Researcher: The target is a rhodanese domain-containing protein from Hypocreomycetidae: MMKEDESVAGKDYLLIDLRRTDHQGGTIRGSINLPAQSLYPALPTVYNMIKAAGIRRVIWYCSSSRGRGTRAACWFSDYLEEKGDTSTQSLILLDGIKGWAKGGAEYVECIDDYDHAYWESQ

The starting binder is a nanobody, numbered sequentially along its chain: QVQLQESGGGLVQPGGSLRLSCAASGFTVSDYPVGWFRQAPGKEREFVAASNQILGLTNYADSVKGRFTISTDNAKNTVYLQMNSLNSGDTAVYYCAALAELRAYLRLEEYYDYWGQGTQVTVSS

Computed backbone of the complex, before any changes:
Amino acid sequence: MMKEDESVAGKDYLLIDLRRTDHQGGTIRGSINLPAQSLYPALPTVYNMIKAAGIRRVIWYCSSSRGRGTRAACWFSDYLEEKGDTSTQSLILLDGIKGWAKGGAEYVECIDDYDHAYWESQ
Amino acid sequence: QVQLQESGGGLVQPGGSLRLSCAASGFTVSDYPVGWFRQAPGKEREFVAASNQILGLTNYADSVKGRFTISTDNAKNTVYLQMNSLNSGDTAVYYCAALAELRAYLRLEEYYDYWGQGTQVTVSS
Repeated sequence: MMKEDESVAGKDYLLIDLRRTDHQGGTIRGSINLPAQSLYPALPTVYNMIKAAGIRRVIWYCSSSRGRGTRAACWFSDYLEEKGDTSTQSLILLDGIKGWAKGGAEYVECIDDYDHAYWESQ
Repeated sequence: QVQLQESGGGLVQPGGSLRLSCAASGFTVSDYPVGWFRQAPGKEREFVAASNQILGLTNYADSVKGRFTISTDNAKNTVYLQMNSLNSGDTAVYYCAALAELRAYLRLEEYYDYWGQGTQVTVSS
């Protein structure tokens, strides 16, 4: 099985966990946590960081990515358009960490601080 | 505009090997998940394997794990399925599929937006 060895969070992509009070069950390896409530004013800083690092893909997620994940992706996409940036992608990890936790052992191994009891009850 | 074209199917004896190819156009195989499904006569189409290069992840159906390997050649914009130790249960039409969105869970065929025409693999004694 090929793992993330050739694709590195913080170099090839940025993976952003938008959860705040619902930040449970662990986090996908390589994520940085930037709660959605704090995101909108931080968009210029996020943009400057990813451009300086040469990152072309920013990936947003929350628990199921049906609300906050979509909103964040849209906000950042609008910012990219405003800047005329066509080389950077704003992406949603559909189904969020909930979908990741259902992916089997290989995905679960990439959840830091994985909480089996939490995911069993979901 | 997106096209996926499978090739490499054929007749093979039990225990043999085949490599399937999926050539993509209008779509970059390194940008989004690409997968393989198969449909045996009289059965529903089932997941075989998928690759997400952005996240560096691969998935396999339990029935093929250890025998099949998904890989890509980004320069040729092509996805491969190396199938080893074939048995009669592997007889099916194999389809290449691609997802225009990023997901971790890649096993559900209804998530895939683009499909190839299929290539027949027949394992007979």

Where does it sit?

Modeller: Its CDR2 and CDR3 loops cover the target's strand residues Ile59 and Leu93, the loop carrying Leu94 and Asp95, and a helical surface around Trp100 and Tyr107. The structures and outcomes here are all computed predictions, with nothing measured.

Researcher: The binder's Gly56, in CDR2, makes a backbone hydrogen bond with the target's Lys3. Does aspartate in its place strengthen binding?

Modeller: No, predicted binding stays roughly where it was. A salt bridge to Lys3 replaces the hydrogen bond, apparently an even trade. Glycine stays.

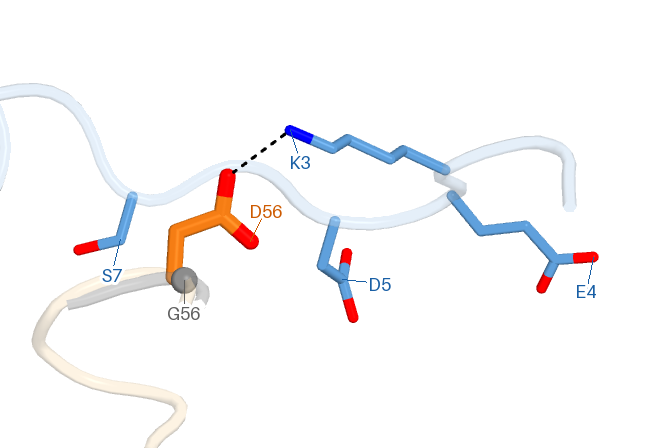
Aspartate in place of Gly56 near the target's Lys3, with the old residue gray, the new one orange and target residues blue. Only one of the repeated predictions is pictured each time, with dashes for its possible hydrogen bonds; only those that persist from model to model count as bonds in the text.

Researcher: The binder's Asp31, in CDR1, forms a salt bridge with the target's Arg57. Could arginine in its place cost some grip?

Modeller: No, the modelled grip stays as before. Arginine hydrogen-bonds to the target's Gln89 instead, and contacts elsewhere are both gained and lost. The salt bridge seems dispensable, though aspartate is kept.

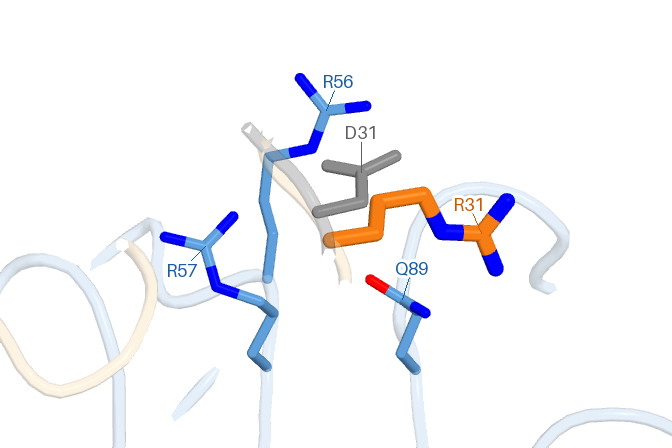
Arginine in place of Asp31, with the target's Arg56, Arg57 and Gln89.

Researcher: The binder's Leu57, in CDR2, lies against the target's Trp100 and Tyr107. If a mutant had isoleucine there, would it lose grip?

Modeller: No, its expected grip is about the same. Isoleucine, equally large and similarly hydrophobic, meets the same rings. Leucine remains.

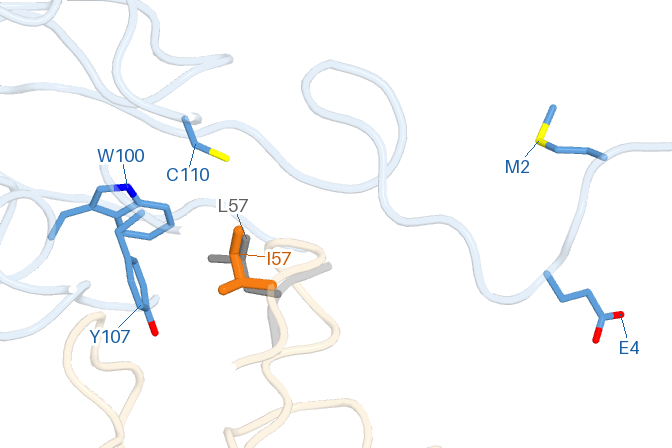
Isoleucine in place of Leu57, with the target's Trp100, Tyr107 and Cys110.

Researcher: The binder's Tyr111, in CDR3, only grazes the target's Asp95. What is your estimate for lysine in its place?

Modeller: It likely improves binding, and this mutant becomes the best design so far. Lysine makes no lasting contact, but the binder's Arg103 now rests against Asp95 and its Ala104 against the target's Leu93, while some contacts with the target's Tyr107 disappear. The benefit may be indirect, through loop shape or a positive charge near Asp95.

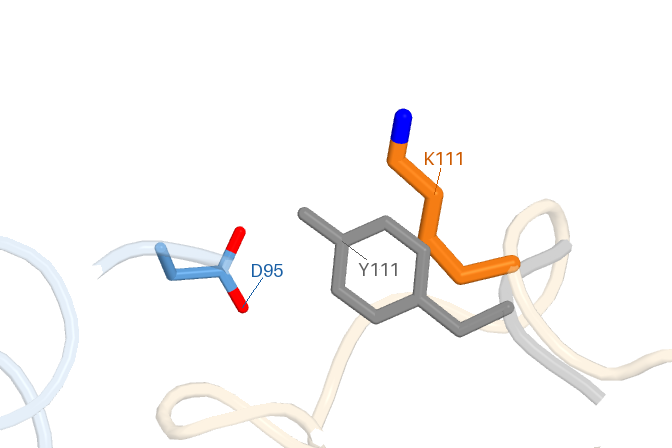
Lysine in place of Tyr111, with the target's Asp95.

Researcher: The binder's Leu102, in CDR3, nestles against the target's Ile59 and Leu93 and pairs its backbone with Leu94. With tyrosine in its place, how does the mutant compare with the best design so far?

Modeller: It is predicted to bind far worse, and no reliable complex emerges. A rigid ring with a polar hydroxyl probably fits poorly among these aliphatic side chains.

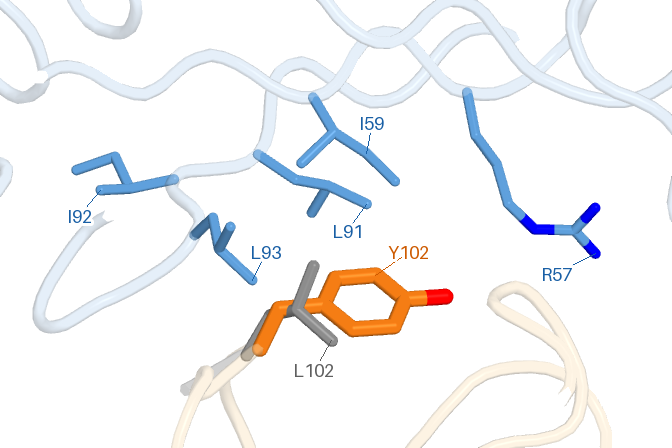
Tyrosine in place of Leu102, with the target's Ile59, Leu91 and Leu93.

Researcher: Does tryptophan in place of Leu102, facing that same patch, strengthen the hold?

Modeller: No, predicted binding is much weaker, again without a trustworthy pose. Both aromatics fare badly, which suggests that bulk and shape are the problem. Leucine stays.

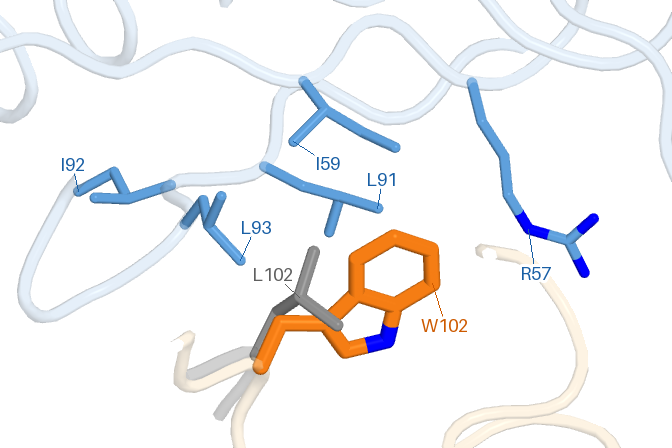
Tryptophan in place of Leu102, with the target's Ile59, Leu91 and Leu93.

Researcher: Take aspartate in place of Gly56 together with asparagine in place of Tyr105, in CDR3. The glycine's backbone now bonds to the target's Met2. The tyrosine lies over the target's Asp95, Gly99, Lys102 and Gly103, with a backbone bond to Asp95. Could the pair cost some grip?

Modeller: Yes, the modelled grip loosens, so neither is kept. Aspartate merely brushes the target's Ser7, and asparagine retains only the backbone bond. Losing the ring's broad cover is a plausible cause, since the aspartate was harmless earlier, but this mutant cannot separate the two.

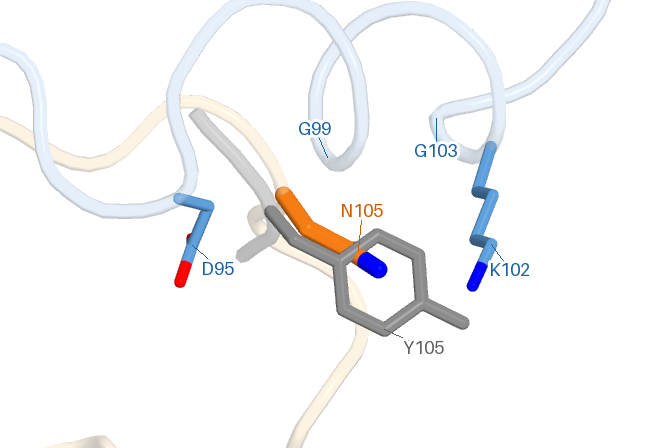
Asparagine in place of Tyr105, with the target's Asp95, Gly99, Lys102 and Gly103.

Researcher: Consider tryptophan in place of Glu101 plus arginine in place of Ala104, both in CDR3. The glutamate leans on the target's Leu94. The alanine touches the target's Leu93, Gly99 and Trp100, and its backbone bonds to Leu94 and Asp95. Would this mutant lose grip?

Modeller: Yes, its predicted grip loosens greatly, with no dependable pose. A long, charged arginine may not fit the alanine's close quarters, though the tryptophan could also be responsible.

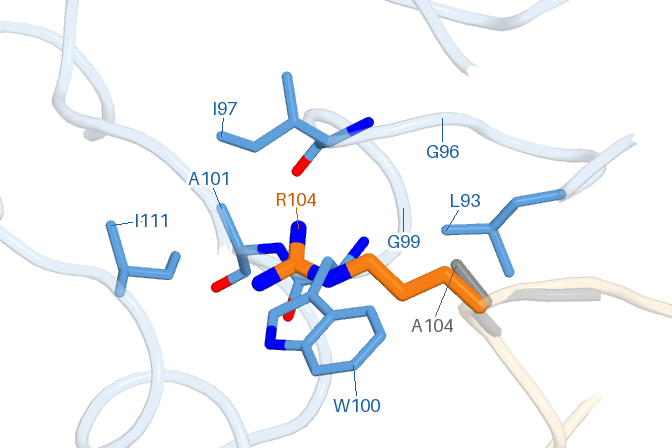
Arginine in place of Ala104, laid onto the earlier design's pose, with the target's Leu93, Gly99 and Trp100.

Researcher: What is your estimate for histidine in place of Tyr32, in CDR1, with tyrosine in place of Gln53, in CDR2? The old tyrosine skims the target's Gln89 and Leu91, and the glutamine skims its Glu6 and Ser7.

Modeller: The pair likely improves binding, and both substitutions carry forward. His32 has no persistent contact and Tyr53 only brushes Ser7, so the contacts don't explain the gain, and neither can take the credit alone.

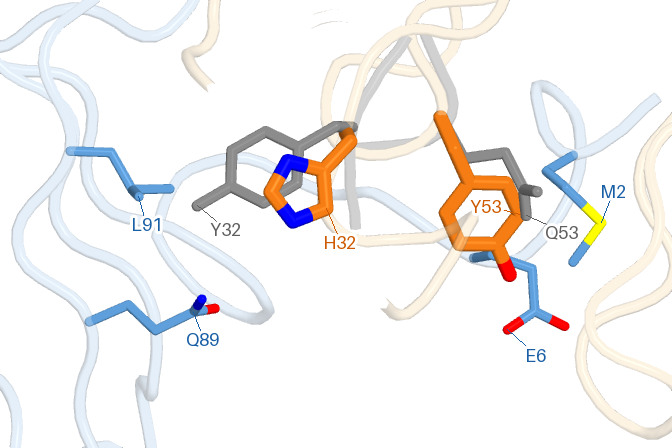
Tyrosine in place of Gln53 and histidine in place of Tyr32, with the target's Met2, Glu6, Gln89 and Leu91.

Researcher: How does a mutant with asparagine in place of Asp31 and phenylalanine in place of Ala104 compare? The aspartate pairs with the target's Arg57, while the alanine sits against the target's Leu93, Gly99 and Trp100 and bonds to Leu94's backbone.

Modeller: It is expected to bind far worse than the best design so far, and its placement is uncertain. Position 31 tolerated arginine earlier, so crowding by phenylalanine is my suspicion, though that substitution isn't isolated here.

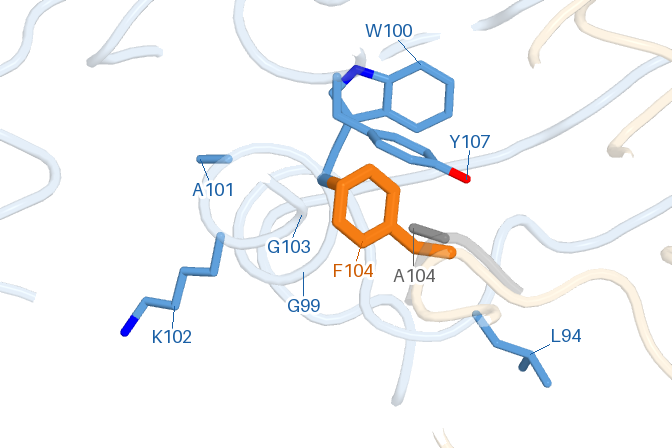
Phenylalanine in place of Ala104, with the target's Leu94, Gly99, Trp100 and Tyr107.

Researcher: The binder's Leu57 still rests on the target's Trp100 and Tyr107. Does phenylalanine in its place strengthen binding?

Modeller: Yes, predicted binding strengthens greatly, making this the best design so far. The ring keeps both aromatic partners and also reaches the target's Met1, Met2 and Cys110. Nearby, the binder's Leu55 picks up the target's Leu15, and its Tyr60 backbone bonds to the target's Glu106. Phenylalanine seems to fill a hydrophobic hollow that leucine and isoleucine only partly occupy.

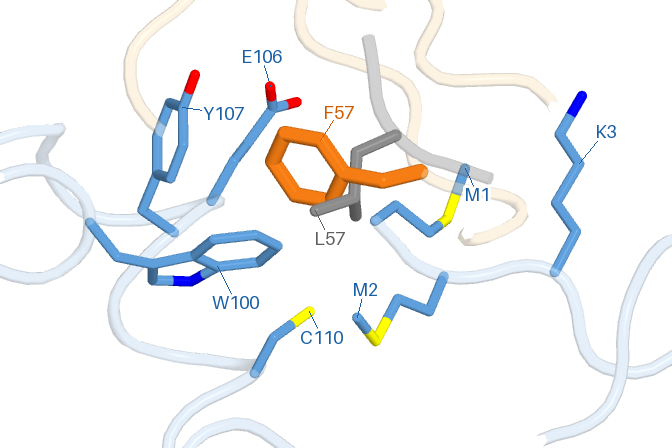
Phenylalanine in place of Leu57, with the target's Met1, Met2, Trp100, Tyr107 and Cys110.

Researcher: The binder's Arg107, in CDR3, has no consistent contact with the target. Could phenylalanine in its place cost some grip?

Modeller: Yes, the modelled grip loosens, so arginine stays. The ring does reach the target's Gly103 and Tyr107, but the binder's Tyr105 loses Gly103, its Leu102 loses Leu91, and its Ala104 loses Leu93. The new contacts, including a few elsewhere, may come at the price of a less well seated loop.

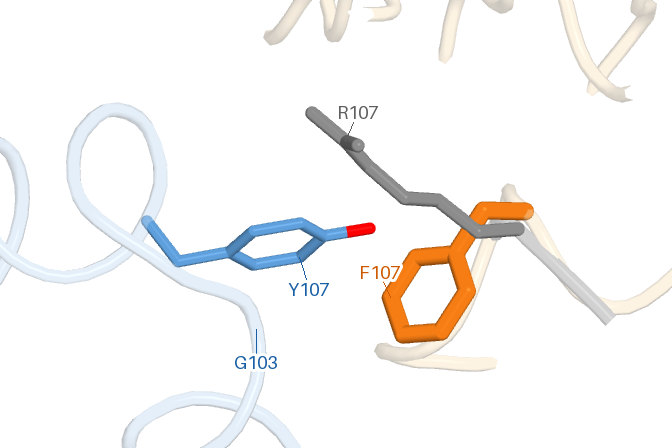
Phenylalanine in place of Arg107, with the target's Gly103 and Tyr107.

Researcher: The binder's Thr58, in CDR2, makes a backbone hydrogen bond with the target's Met1. Would a mutant with methionine in its place lose grip?

Modeller: No, its expected grip is about the same. The bond survives, needing no particular side chain, and an added contact with the target's Lys3 seems to count for little. Threonine is retained.

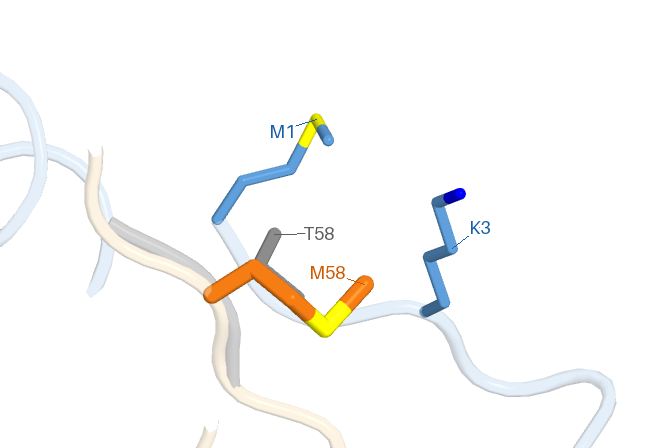
Methionine in place of Thr58, with the target's Met1 and Lys3.

Researcher: The binder's Phe57 touches the target's Met1, Met2, Trp100, Tyr107 and Cys110. Estimate the effect of arginine in its place.

Modeller: It likely impairs binding severely. Of those partners, only Trp100 and Cys110 remain. Arginine has length, but presumably fills the hollow poorly and brings a charge into oily surroundings. Phenylalanine stays.

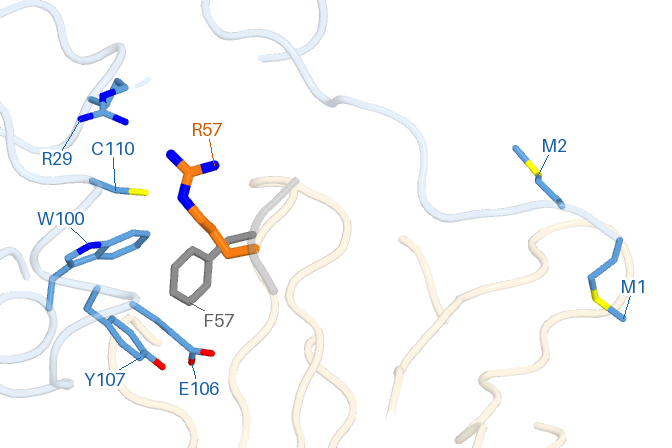
Arginine in place of Phe57, with the target's Met1, Met2, Trp100, Tyr107 and Cys110.

Researcher: The binder's Leu55, in CDR2, sits among the target's Tyr13, Leu15, Ile59 and Trp100. How does phenylalanine in its place compare?

Modeller: That mutant is predicted to bind far worse than the best design so far. The ring keeps those neighbours and adds the target's Leu93, but the binder's Leu102 loses Leu91 and its Ala104 loses the bond to Asp95. Leucine probably fills this space already, so extra bulk may displace CDR3.

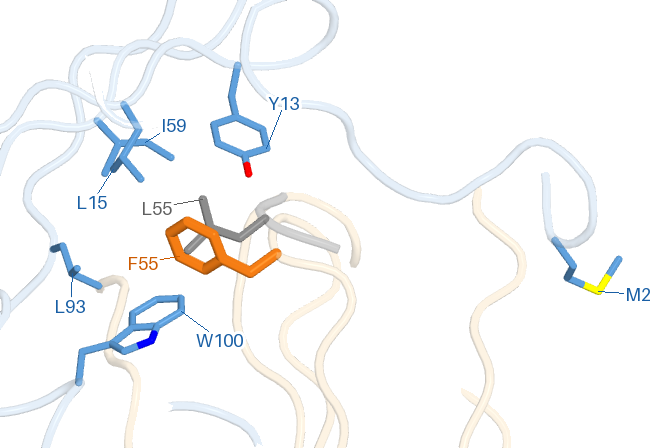
Phenylalanine in place of Leu55, with the target's Tyr13, Leu15, Ile59, Leu93 and Trp100.

Researcher: The binder's Ile54, in CDR2, lies against the target's Arg57 and Ile59, with a backbone bond to Ser7. Does tyrosine in its place strengthen the hold?

Modeller: No, predicted binding gets much weaker, and isoleucine stays. Tyrosine keeps those contacts and reaches the target's Leu91, which the binder's Leu102 loses. The two may compete for space, though that exchange hardly explains so large a drop.

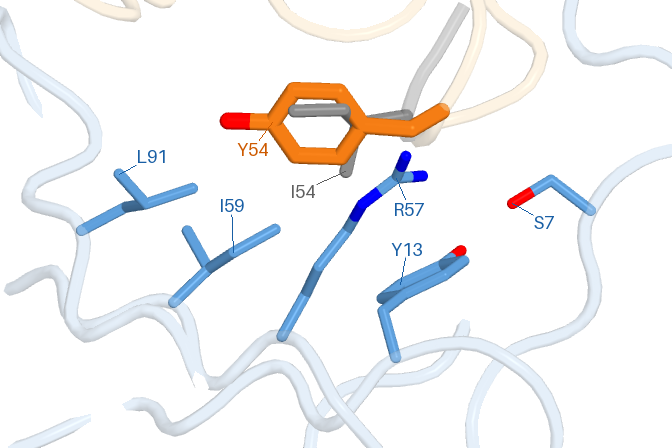
Tyrosine in place of Ile54, with the target's Ser7, Arg57, Ile59 and Leu91.

Researcher: The binder's Tyr53 makes only glancing contact with the target's Ser7. Could lysine in its place cost some grip?

Modeller: No, the modelled grip stays about as before, and tyrosine is kept. Lysine forms a salt bridge with the target's Glu6, while the binder's Leu102 loses Leu91. At the rim, water probably competes with such a charge pair, limiting its value.

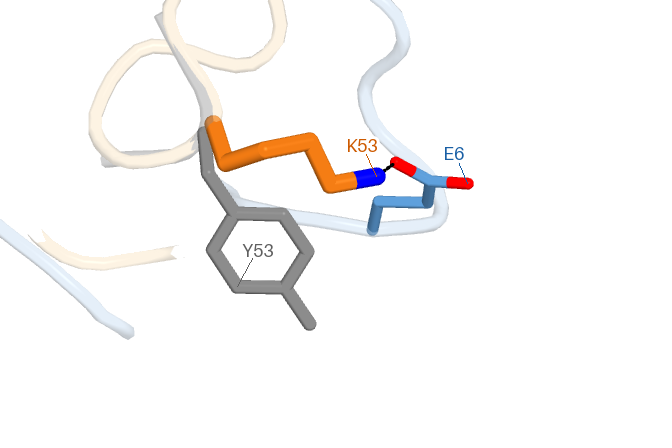
Lysine in place of Tyr53, with the target's Glu6.

Researcher: The binder's Ala104 touches the target's Leu93 and Trp100, and its backbone bonds to the target's Leu94, Asp95 and Tyr107. With leucine in its place, would the mutant lose grip?

Modeller: Yes, its predicted grip loosens greatly, and no convincing pose appears. This substitution stands alone, so the position itself is sensitive. Together with the arginine and phenylalanine mutants, it suggests that the backbone lies too close to the target to leave room for a large side chain.

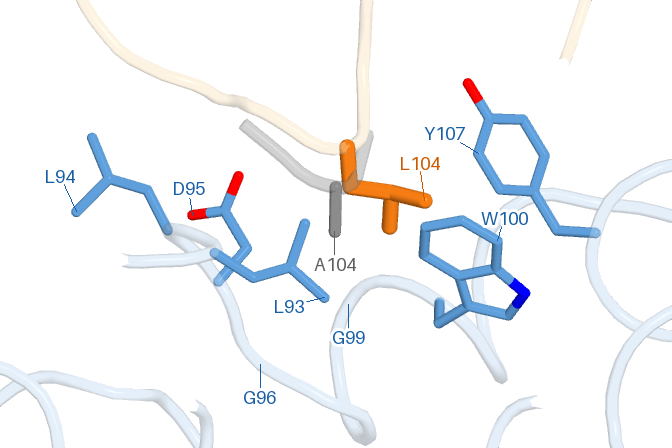
Leucine in place of Ala104, with the target's Leu93, Leu94, Asp95, Trp100 and Tyr107.

Researcher: Which design is best overall?

Modeller: The one that adds His32, Tyr53, Phe57 and Lys111 to the starting nanobody. Its modelled interface is confident, and it is predicted to bind far better than the start. Its sequence is: QVQLQESGGGLVQPGGSLRLSCAASGFTVSDHPVGWFRQAPGKEREFVAASNYILGFTNYADSVKGRFTISTDNAKNTVYLQMNSLNSGDTAVYYCAALAELRAYLRLEEKYDYWGQGTQVTVSS

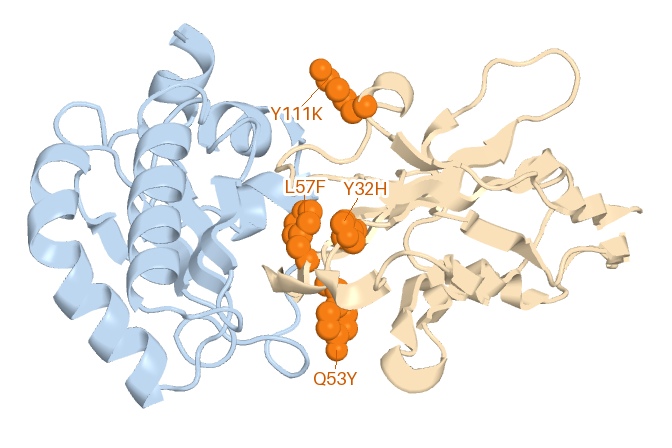
The final complex, with the target pale blue, the binder pale orange and side chains that differ from the start as orange spheres.

Researcher: What does this target want from a binder?

Modeller: The predictions favor hydrophobic side chains sized to their spaces. Binder position 57 does best with phenylalanine, reaching the target's Trp100, Tyr107, Cys110 and N-terminal methionines. The binder's Ile54, Leu55 and Leu102 are best left aliphatic around the target's Ile59, and its Ala104 small, with the CDR3 backbone bonded to the target's Leu94 and Asp95. The binder's Tyr105 is probably worth keeping, and lysine is favored over tyrosine at its position 111.

Binder positions 31, 53, 56 and 58 seem more forgiving, and new salt bridges at the rim bring no predicted gain. The predictions argue against aromatics at binder positions 54, 55 and 102, phenylalanine at 107, arginine at 57 and bulk at 104, even where a larger side chain touches more of the target.